Tuning a minibinder against a phage BMC domain-containing protein

A tyrosine on a loop offers its broad aromatic ring at one side of this binding site, most of which lies across beta strands. The target is a BMC domain-containing protein from an unclassified Caudoviricetes phage, and the binder is a helical protein of 91 residues. Every structure and binding verdict here comes from computation, not experiment.

Target sequence: MMGRMQVKDVESTKRVLSMADDQSKLILTEALGSGVAVIEVAGSSYSAYASIVLDKESAVILGERLIEFGSQP

Starting binder: SESLEEIKKRYIRMFRALTKGAGASFKDAAIIALAQMEEGGMPGLSPEDKMKLFLLFKKDAEKILDELGATEEERREFDAVAKDFEEKLRQ

Modelled complex:
């Protein structure tokens, strides 16, 4: 799947969401009940890599902005 | 190409950010970091190299547990998560 969101793991302990294009992969993982998650972006054709730990407040801010973007005509 | 040591460093930095930085339990940090490593660090690796990478991560994560003063219970919880992941790699 190119550019499509994929939920790989619906378990009692974690939730994983991933997507990719031909240059990079985005991976979001939460440990259920922990109050923390991580977003990682990794480049497929170079050694670039970055990740960030999200708390609940930061996740809400990001999610609201993504919904706003995705809801635009 | 990226060495196993370079890949391991990514996920150890993540584990440290989750534990020391964000105060997540060692169990929850292991759940997140191993899932991220599996999805972002292991694709394209041979089964042998996946196991090597996991073991490199586990060794350094255990040092972080020691450094941060993990209790016996916390270590058992981490060990359970790590063991489940190792068993998955052997399938």
């Amino acid at each position: 799947m190119m550019g499509r969101m994929q939920v790989k793991d619906v378990e009692s302990t974690k939730r994983v969401l991933s997507m990719a294009d031909d240059q990079s992969k985005l991976i979001l993982t939460e440990a259920l009940g922990s109050g923390v998650a991580v977003i990682e972006v990794a480049g497929s054709s170079y050694s670039a890599y970055a990740s960030i730990v999200l708390d609940k407040e930061s996740a809400v801010i990001l999610g609201e902005r993504l919904i706003e973007f995705g809801s635009q005509p | 190409s990226e060495s196993l040591e370079e890949i391991k460093k990514r996920y150890i930095r993540m584990f440290r950010a989750l534990t020391k930085g964000a105060g997540a339990s060692f169990k929850d940090a292991a759940i997140i970091a191993l899932a991220q490593m599996e999805e972002g660090g292991m694709p394209g690796l041979s089964p042998e190299d996946k196991m090597k990478l996991f073991l490199l991560f586990k060794k350094d994560a255990e040092k972080i547990l020691d450094e941060l003063g993990a209790t016996e219970e916390e270590r058992r919880e981490f060990d359970a998560v790590a063991k489940d992941f190792e068993e998955k790699l052997r399938q």

At the start, the binder's first helix sets Arg10 against that tyrosine, the target's Tyr49, while binder Tyr11, Met14 and Leu18 meet target strand residues Glu40, Val38 and Val53. The second helix lays Ile32, Ala35, Gln36 and Glu39 across the strands. Each step mutates the running best and is compared with it.

Step 1. What happens with Ala35→Pro and Glu39→Tyr in the binder's second helix?

Prediction: The pair is harmful. Ala35 rests against the target's Lys14, and Glu39 forms salt bridges with target Lys8 and Lys25, but the variant cannot be placed reliably. Proline may distort the helix, and tyrosine gives up the negative charge, so either could be responsible.

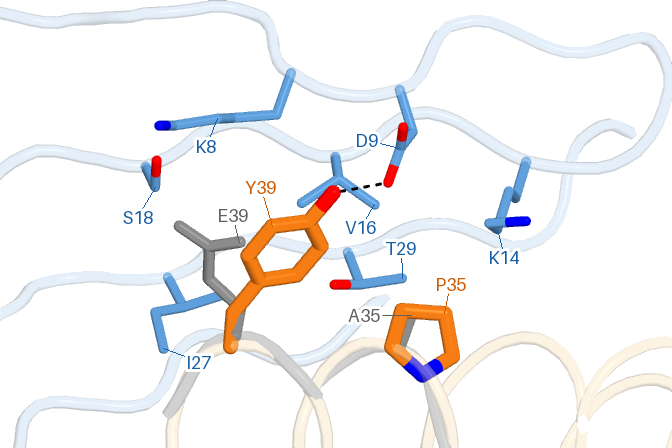
Binder Ala35→Pro and Glu39→Tyr near target Lys8, Lys14 and Ile27, with old side chains gray, new ones orange and target residues blue. Throughout, dashed lines are the polar contacts of just the one model drawn; the description keeps to bonds found in a majority of the models.

Step 2. How does the binder fare with Ile7→Leu and Ala35→Thr?

Prediction: These mutations are helpful. Thr35 hydrogen-bonds to the target's Lys14 and reaches its Thr29, which also gains a hydrogen bond from binder Gln36. Position 7, in the first helix, makes no lasting contact either way. The added polar contacts may explain the gain, though neither mutation is tested alone. Both are carried forward.

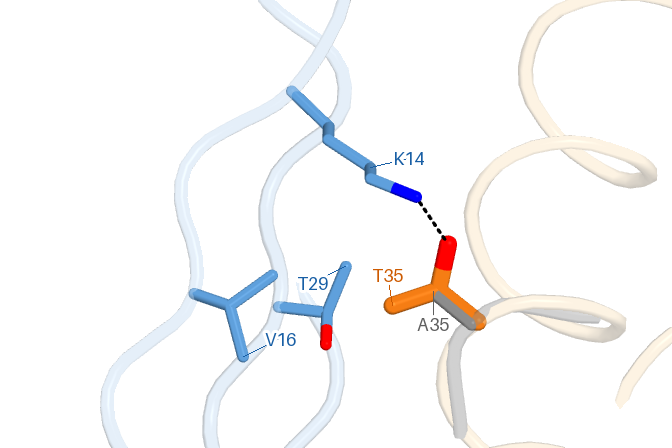
Binder Ala35→Thr beside target Lys14, Val16 and Thr29.

Step 3. What comes of Arg10→Met together with Gln36→Tyr?

Prediction: The change is very harmful. Arg10 lies against the target's Tyr49, while Gln36 hydrogen-bonds to target Thr29 and the backbone of Ile27 and Val38. No dependable arrangement emerges for the variant. A rigid tyrosine probably cannot reproduce the bonds of glutamine's amide, although Met10 may contribute.

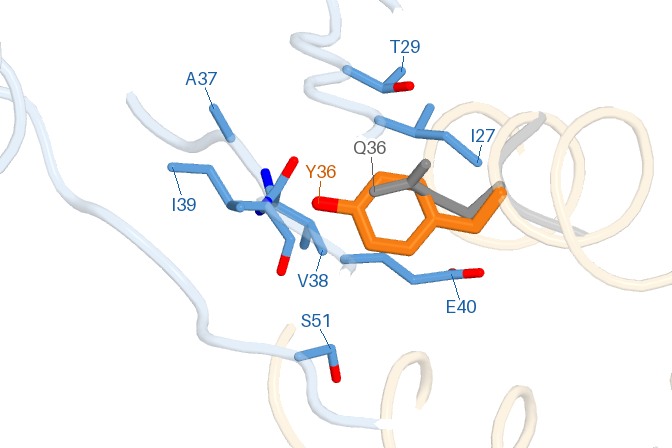
Binder Gln36→Tyr, overlaid on the earlier pose, near target Ile27, Thr29 and Val38.

Step 4. What do Ala22→Val in the first helix and Lys88→Thr in the fourth do?

Prediction: They are harmless, leaving the design about level. Val22 touches the target's Val53 more fully than alanine does, and Thr88 removes a positive charge near target Lys14. Binder Leu18, however, loses contact with target Val36. These small effects may cancel, and neither mutation is kept.

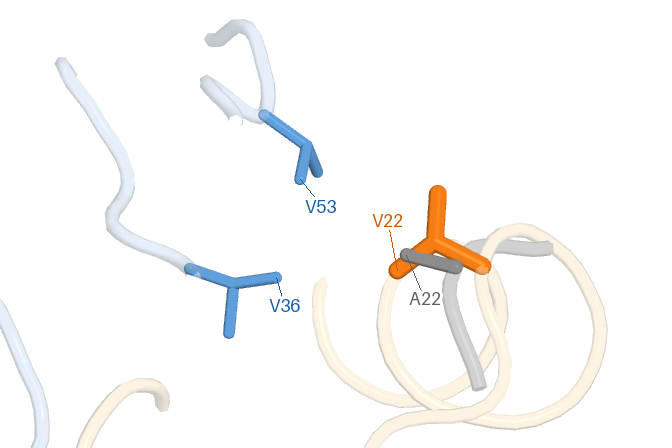
Binder Ala22→Val beside target Val36 and Val53.

Step 5. Suppose the second helix takes Ile32→Thr and Gln36→Phe?

Prediction: This combination is severely harmful. Ile32 covers the target's Thr29, Ala31, Val36 and Val38, a largely nonpolar patch that smaller, polar threonine would be expected to fill poorly. Phenylalanine has no side-chain group to replace the hydrogen bonds of Gln36. The variant's placement is uncertain, so both explanations are inferences.

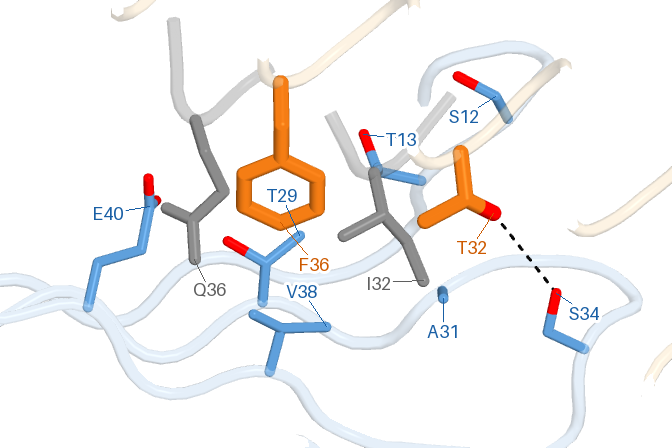
Binder Ile32→Thr and Gln36→Phe near target Thr29, Ala31 and Val38.

Step 6. What about two methionines, Leu18→Met and Gln36→Met?

Prediction: The result is strongly harmful, with no trustworthy model of the complex. Leu18 normally nestles among the target's Val36, Val38 and Val53. Methionine is close to glutamine in size but lacks its amide, which suggests that position 36 needs hydrogen bonding as well as shape. Met18 could share the blame.

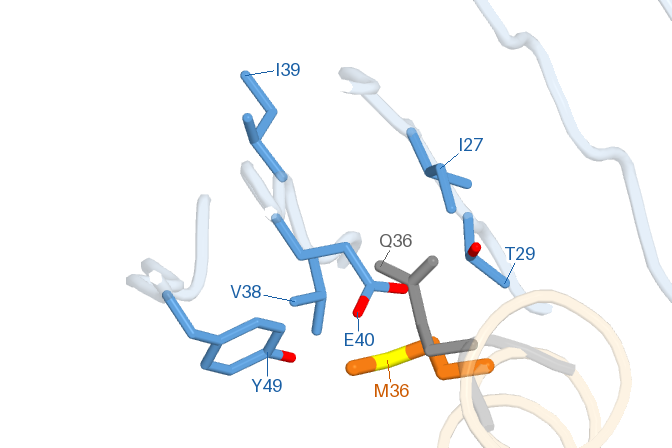
Binder Gln36→Met near target Ile27, Thr29 and Val38.

Step 7. Where do Ala17→Glu and Glu39→Asp leave the binder?

Prediction: Together they are harmful. Position 17, in the first helix, only grazes the target's Val53 before and after. The shorter Asp39 keeps a backbone hydrogen bond to target Lys25 and contact with Ile27, but loses the salt bridge to Lys25. Binder Gln36 also slips off target Val38. These losses may outweigh new contacts with target Tyr46.

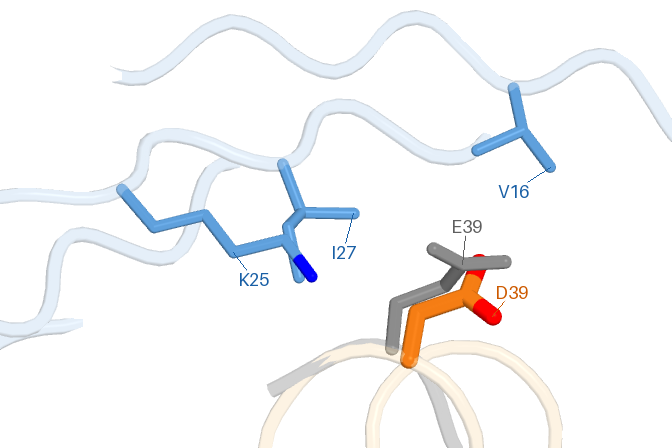
Binder Glu39→Asp beside target Val16, Lys25 and Ile27.

Step 8. What is the effect of Thr35→Gly with Pro43→Ala?

Prediction: The effect is harmful. Gly35 scarcely reaches the target's Lys14 and Thr29, the hydrogen bond to Lys14 disappears, and binder Gln36 loses its bond to Thr29. Ala43, in a binder loop, just brushes target Lys25. Glycine probably leaves a gap and may also loosen the helix.

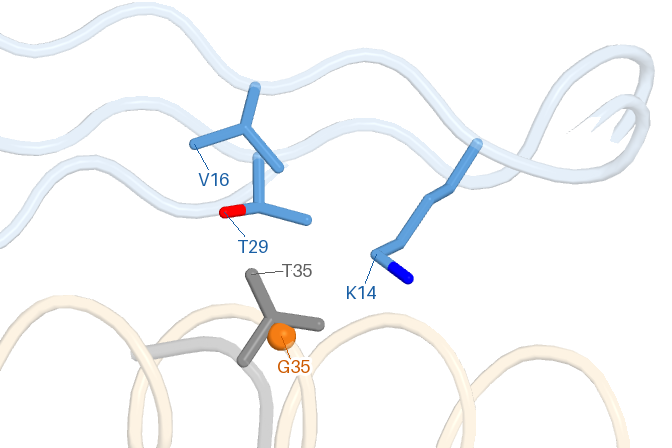
Binder Thr35→Gly beside target Lys14, Val16 and Thr29.

Step 9. How do Arg10→Phe and Glu39→Asn compare with the running best?

Prediction: The pair is helpful. Where Arg10 meets only the target's Tyr49, Phe10 also lies against its Glu40, Ala50 and Ser51, and binder Leu7 now reaches target Tyr46. Asn39 keeps the backbone bond to target Lys25 and the contact with Ile27 without the salt bridge, so that bridge seems dispensable. The ring's broader fit is the likelier source of the gain. Both mutations are kept.

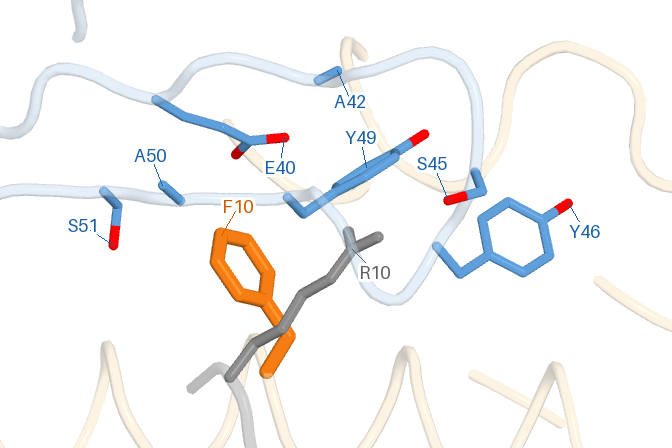
Binder Arg10→Phe among target Glu40, Tyr49, Ala50 and Ser51.

Step 10. What follows from Lys27→Arg and Thr35→Ala, both in the second helix?

Prediction: This change is helpful. Arg27 lightly touches the target's Thr13, where lysine has no lasting contact. Thr35 has by now lost its hydrogen bond to target Lys14, and alanine covers the same Lys14 and Thr29. The contacts do little to explain the gain, though alanine generally suits helices better than threonine. Both mutations join the running best.

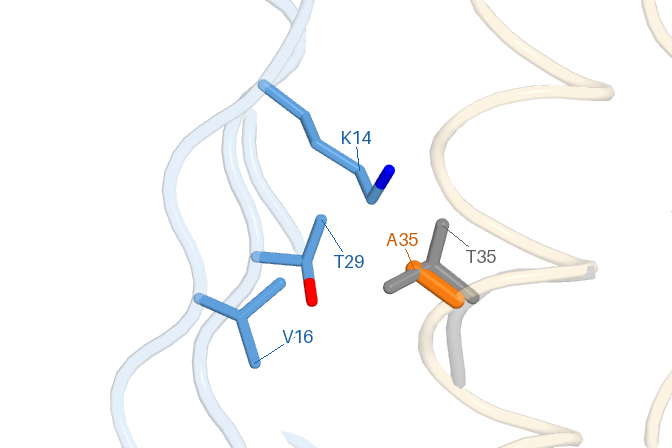
Binder Thr35→Ala beside target Lys14, Val16 and Thr29.

Step 11. What if the binder carries Glu2→Gln and Leu18→Glu?

Prediction: That is highly harmful, and the complex can no longer be modelled with confidence. Glu2, near the binder's N-terminus, has no regular target partner, whereas Leu18 sits against the target's Val38 and Val53. Burying a charge against these valines is the probable cost.

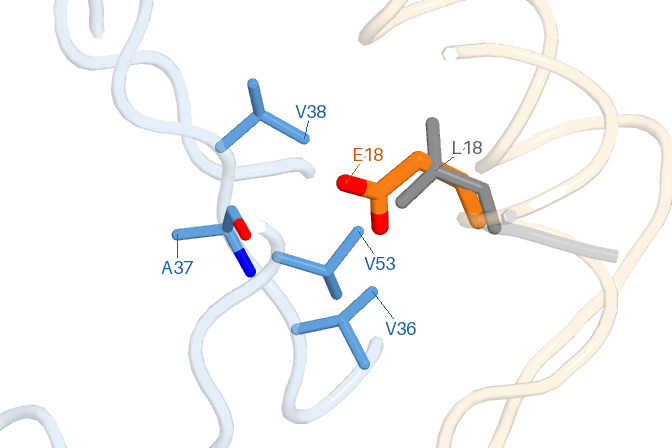
Binder Leu18→Glu, overlaid on the earlier pose, near target Val36, Val38 and Val53.

Step 12. How does the design respond to Phe10→Tyr and Ile32→Phe?

Prediction: These mutations are very harmful, leaving the binder's position unresolved. Tyrosine adds a hydroxyl to the ring that fits beside the target's Tyr49 and Ala50. Phenylalanine puts a wider side chain where Ile32 meets target Ala31, Val36 and Val38. Crowding at either site is plausible, and the two cannot be separated.

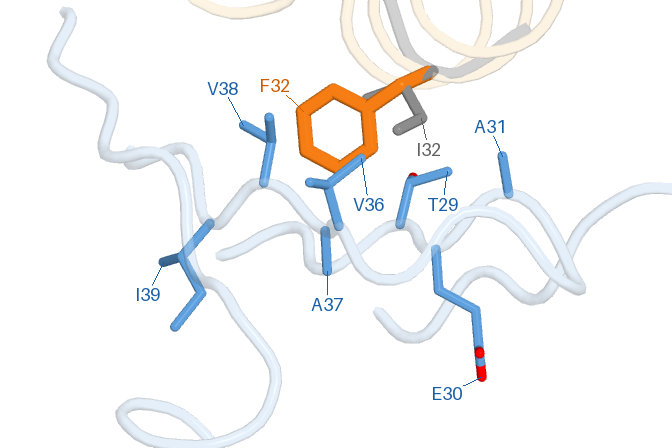
Binder Ile32→Phe, overlaid on the earlier pose, near target Thr29, Ala31, Val36 and Val38.

Step 13. What do Ala35→Tyr and Asp84→Glu bring?

Prediction: The outcome is severely harmful. Tyr35 still touches the target's Lys14 but loses Thr29, while Glu84, in the fourth helix, picks up target Val10. The large ring may keep the second helix from settling close to the strands.

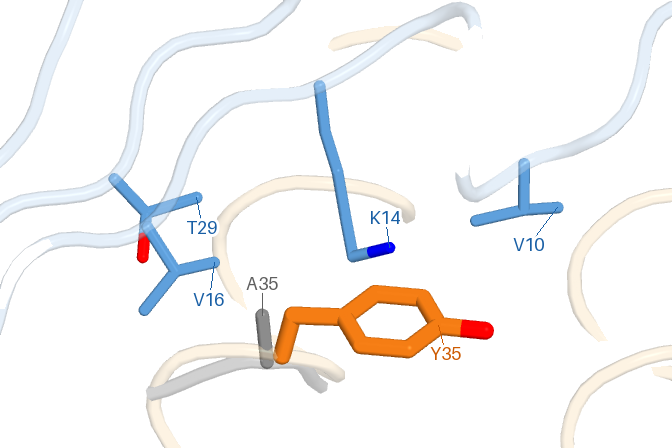
Binder Ala35→Tyr near target Val10, Lys14, Val16 and Thr29.

Step 14. What happens with Phe10→Asn and Asn39→Trp?

Prediction: Taken together, they are harmful. Asn10 hydrogen-bonds to the target's Glu40 and still touches Tyr49, but gives up Ala50 and Ser51. Trp39 adds contact with target Val16 and Ser18, while binder Gln36 loses its bond to target Thr29. The new contacts apparently do not make up for those lost.

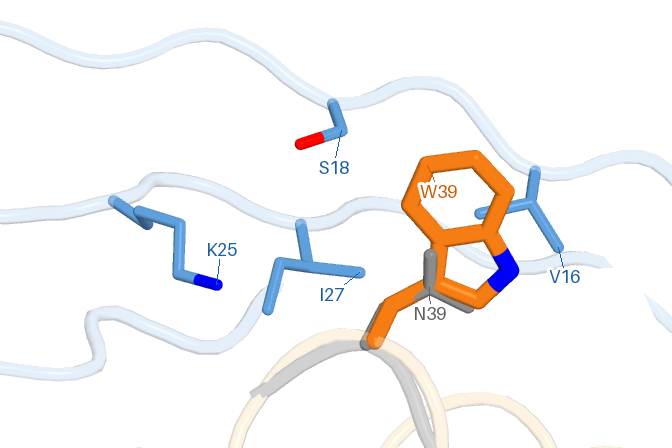
Binder Asn39→Trp beside target Val16, Ser18, Lys25 and Ile27.

Step 15. How do two arginines fare, Phe10→Arg and Gly40→Arg?

Prediction: They are strongly harmful, and no reliable complex results. Binder Gly40, in the second helix, makes a backbone hydrogen bond to the target's Tyr49, a close approach that may leave no room for a long side chain. Earlier designs accommodate Arg10, so suspicion falls mainly on Arg40, although losing the Phe10 ring probably costs something too.

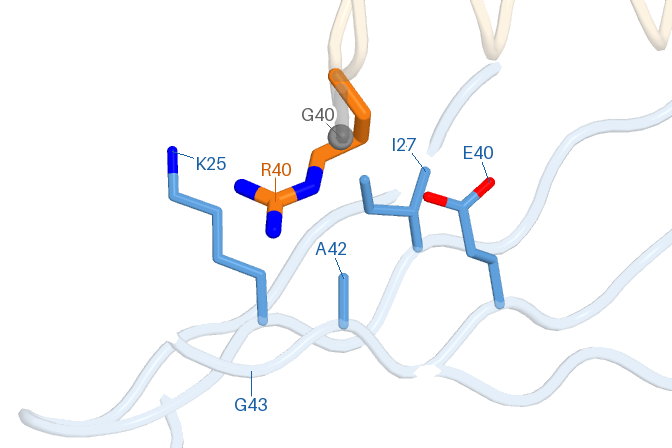
Binder Gly40→Arg near target Lys25, Ile27, Glu40 and Ala42.

Step 16. What is the result of Ser3→Val with Asp84→Glu?

Prediction: This pair is harmless, with no clear gain or loss. Val3, near the N-terminus, leans on the target's Tyr46, which serine only skims. Position 84 stays away from the target. Since Glu84 is tolerated here, Tyr35 is the likelier cause of the loss in step 13. The running best is unchanged.

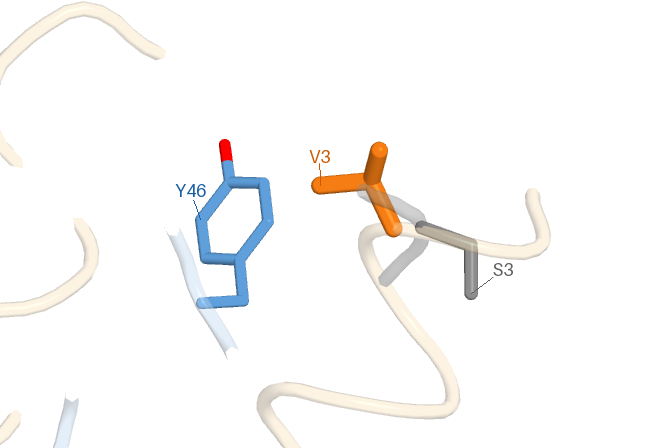
Binder Ser3→Val beside target Tyr46.

Step 17. What comes of Glu2→Tyr and Phe10→Gln?

Prediction: The combination is very harmful. Tyr2 gains contact with the target's Ser47, Ala48 and Tyr49 and hydrogen-bonds to the Ala48 backbone. Gln10 keeps only target Tyr49, losing Glu40, Ala50 and Ser51. Contacts at the binder's tip seem a poor substitute for the ring, though Tyr2 may itself disturb the fit.

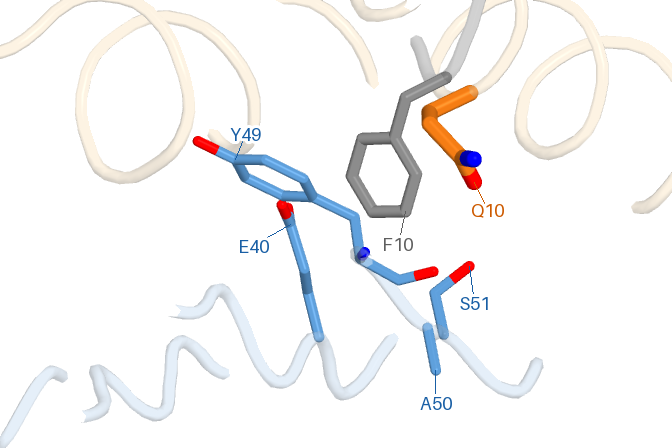
Binder Phe10→Gln near target Glu40, Tyr49, Ala50 and Ser51.

The best design overall comes from step 10. It differs from the start by Ile7→Leu, Arg10→Phe, Lys27→Arg and Glu39→Asn, with position 35 back at alanine. Its interface is modelled confidently, and it is predicted to bind far better than the starting design.

Final binder: SESLEELKKFYIRMFRALTKGAGASFRDAAIIALAQMENGGMPGLSPEDKMKLFLLFKKDAEKILDELGATEEERREFDAVAKDFEEKLRQ

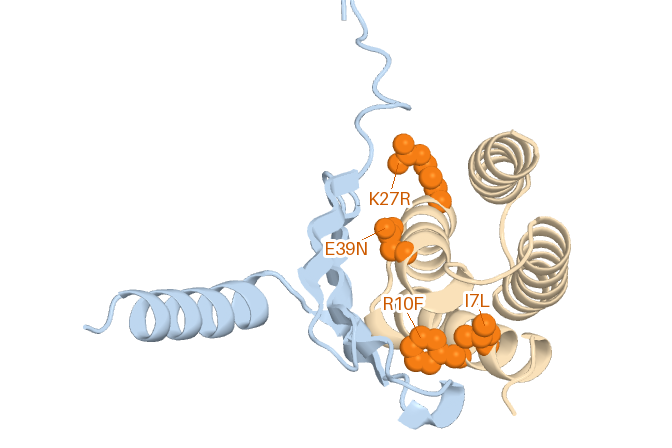
The final complex, with the target pale blue, the binder pale orange and side chains that differ from the start as orange spheres.

Because mutations come in pairs, the lessons for individual positions are inferences. On the binder's first helix, the predictions favor phenylalanine at position 10, against the target's Glu40, Tyr49, Ala50 and Ser51, with Leu7 beside target Tyr46 and Tyr49. Binder Tyr11 hydrogen-bonds to target Glu40, although no step tests it. The target's valine patch, Val36, Val38 and Val53, appears to want medium-sized nonpolar side chains, supplied by binder Met14, Leu18 and Ile32.

On the second helix, the predictions favor Gln36, whose amide bonds to the target's Thr29 and strand backbone; every variant replacing it fares far worse. Binder position 35 suits a small residue, alanine or threonine, and position 40 seems best left as glycine. Asparagine serves at position 39, where a salt bridge appears optional. The changes to avoid are a charge at binder position 18, polar replacements for Phe10, threonine or an aromatic ring at 32, loss of the amide at 36, proline, glycine or bulk at 35, and a long side chain at 40.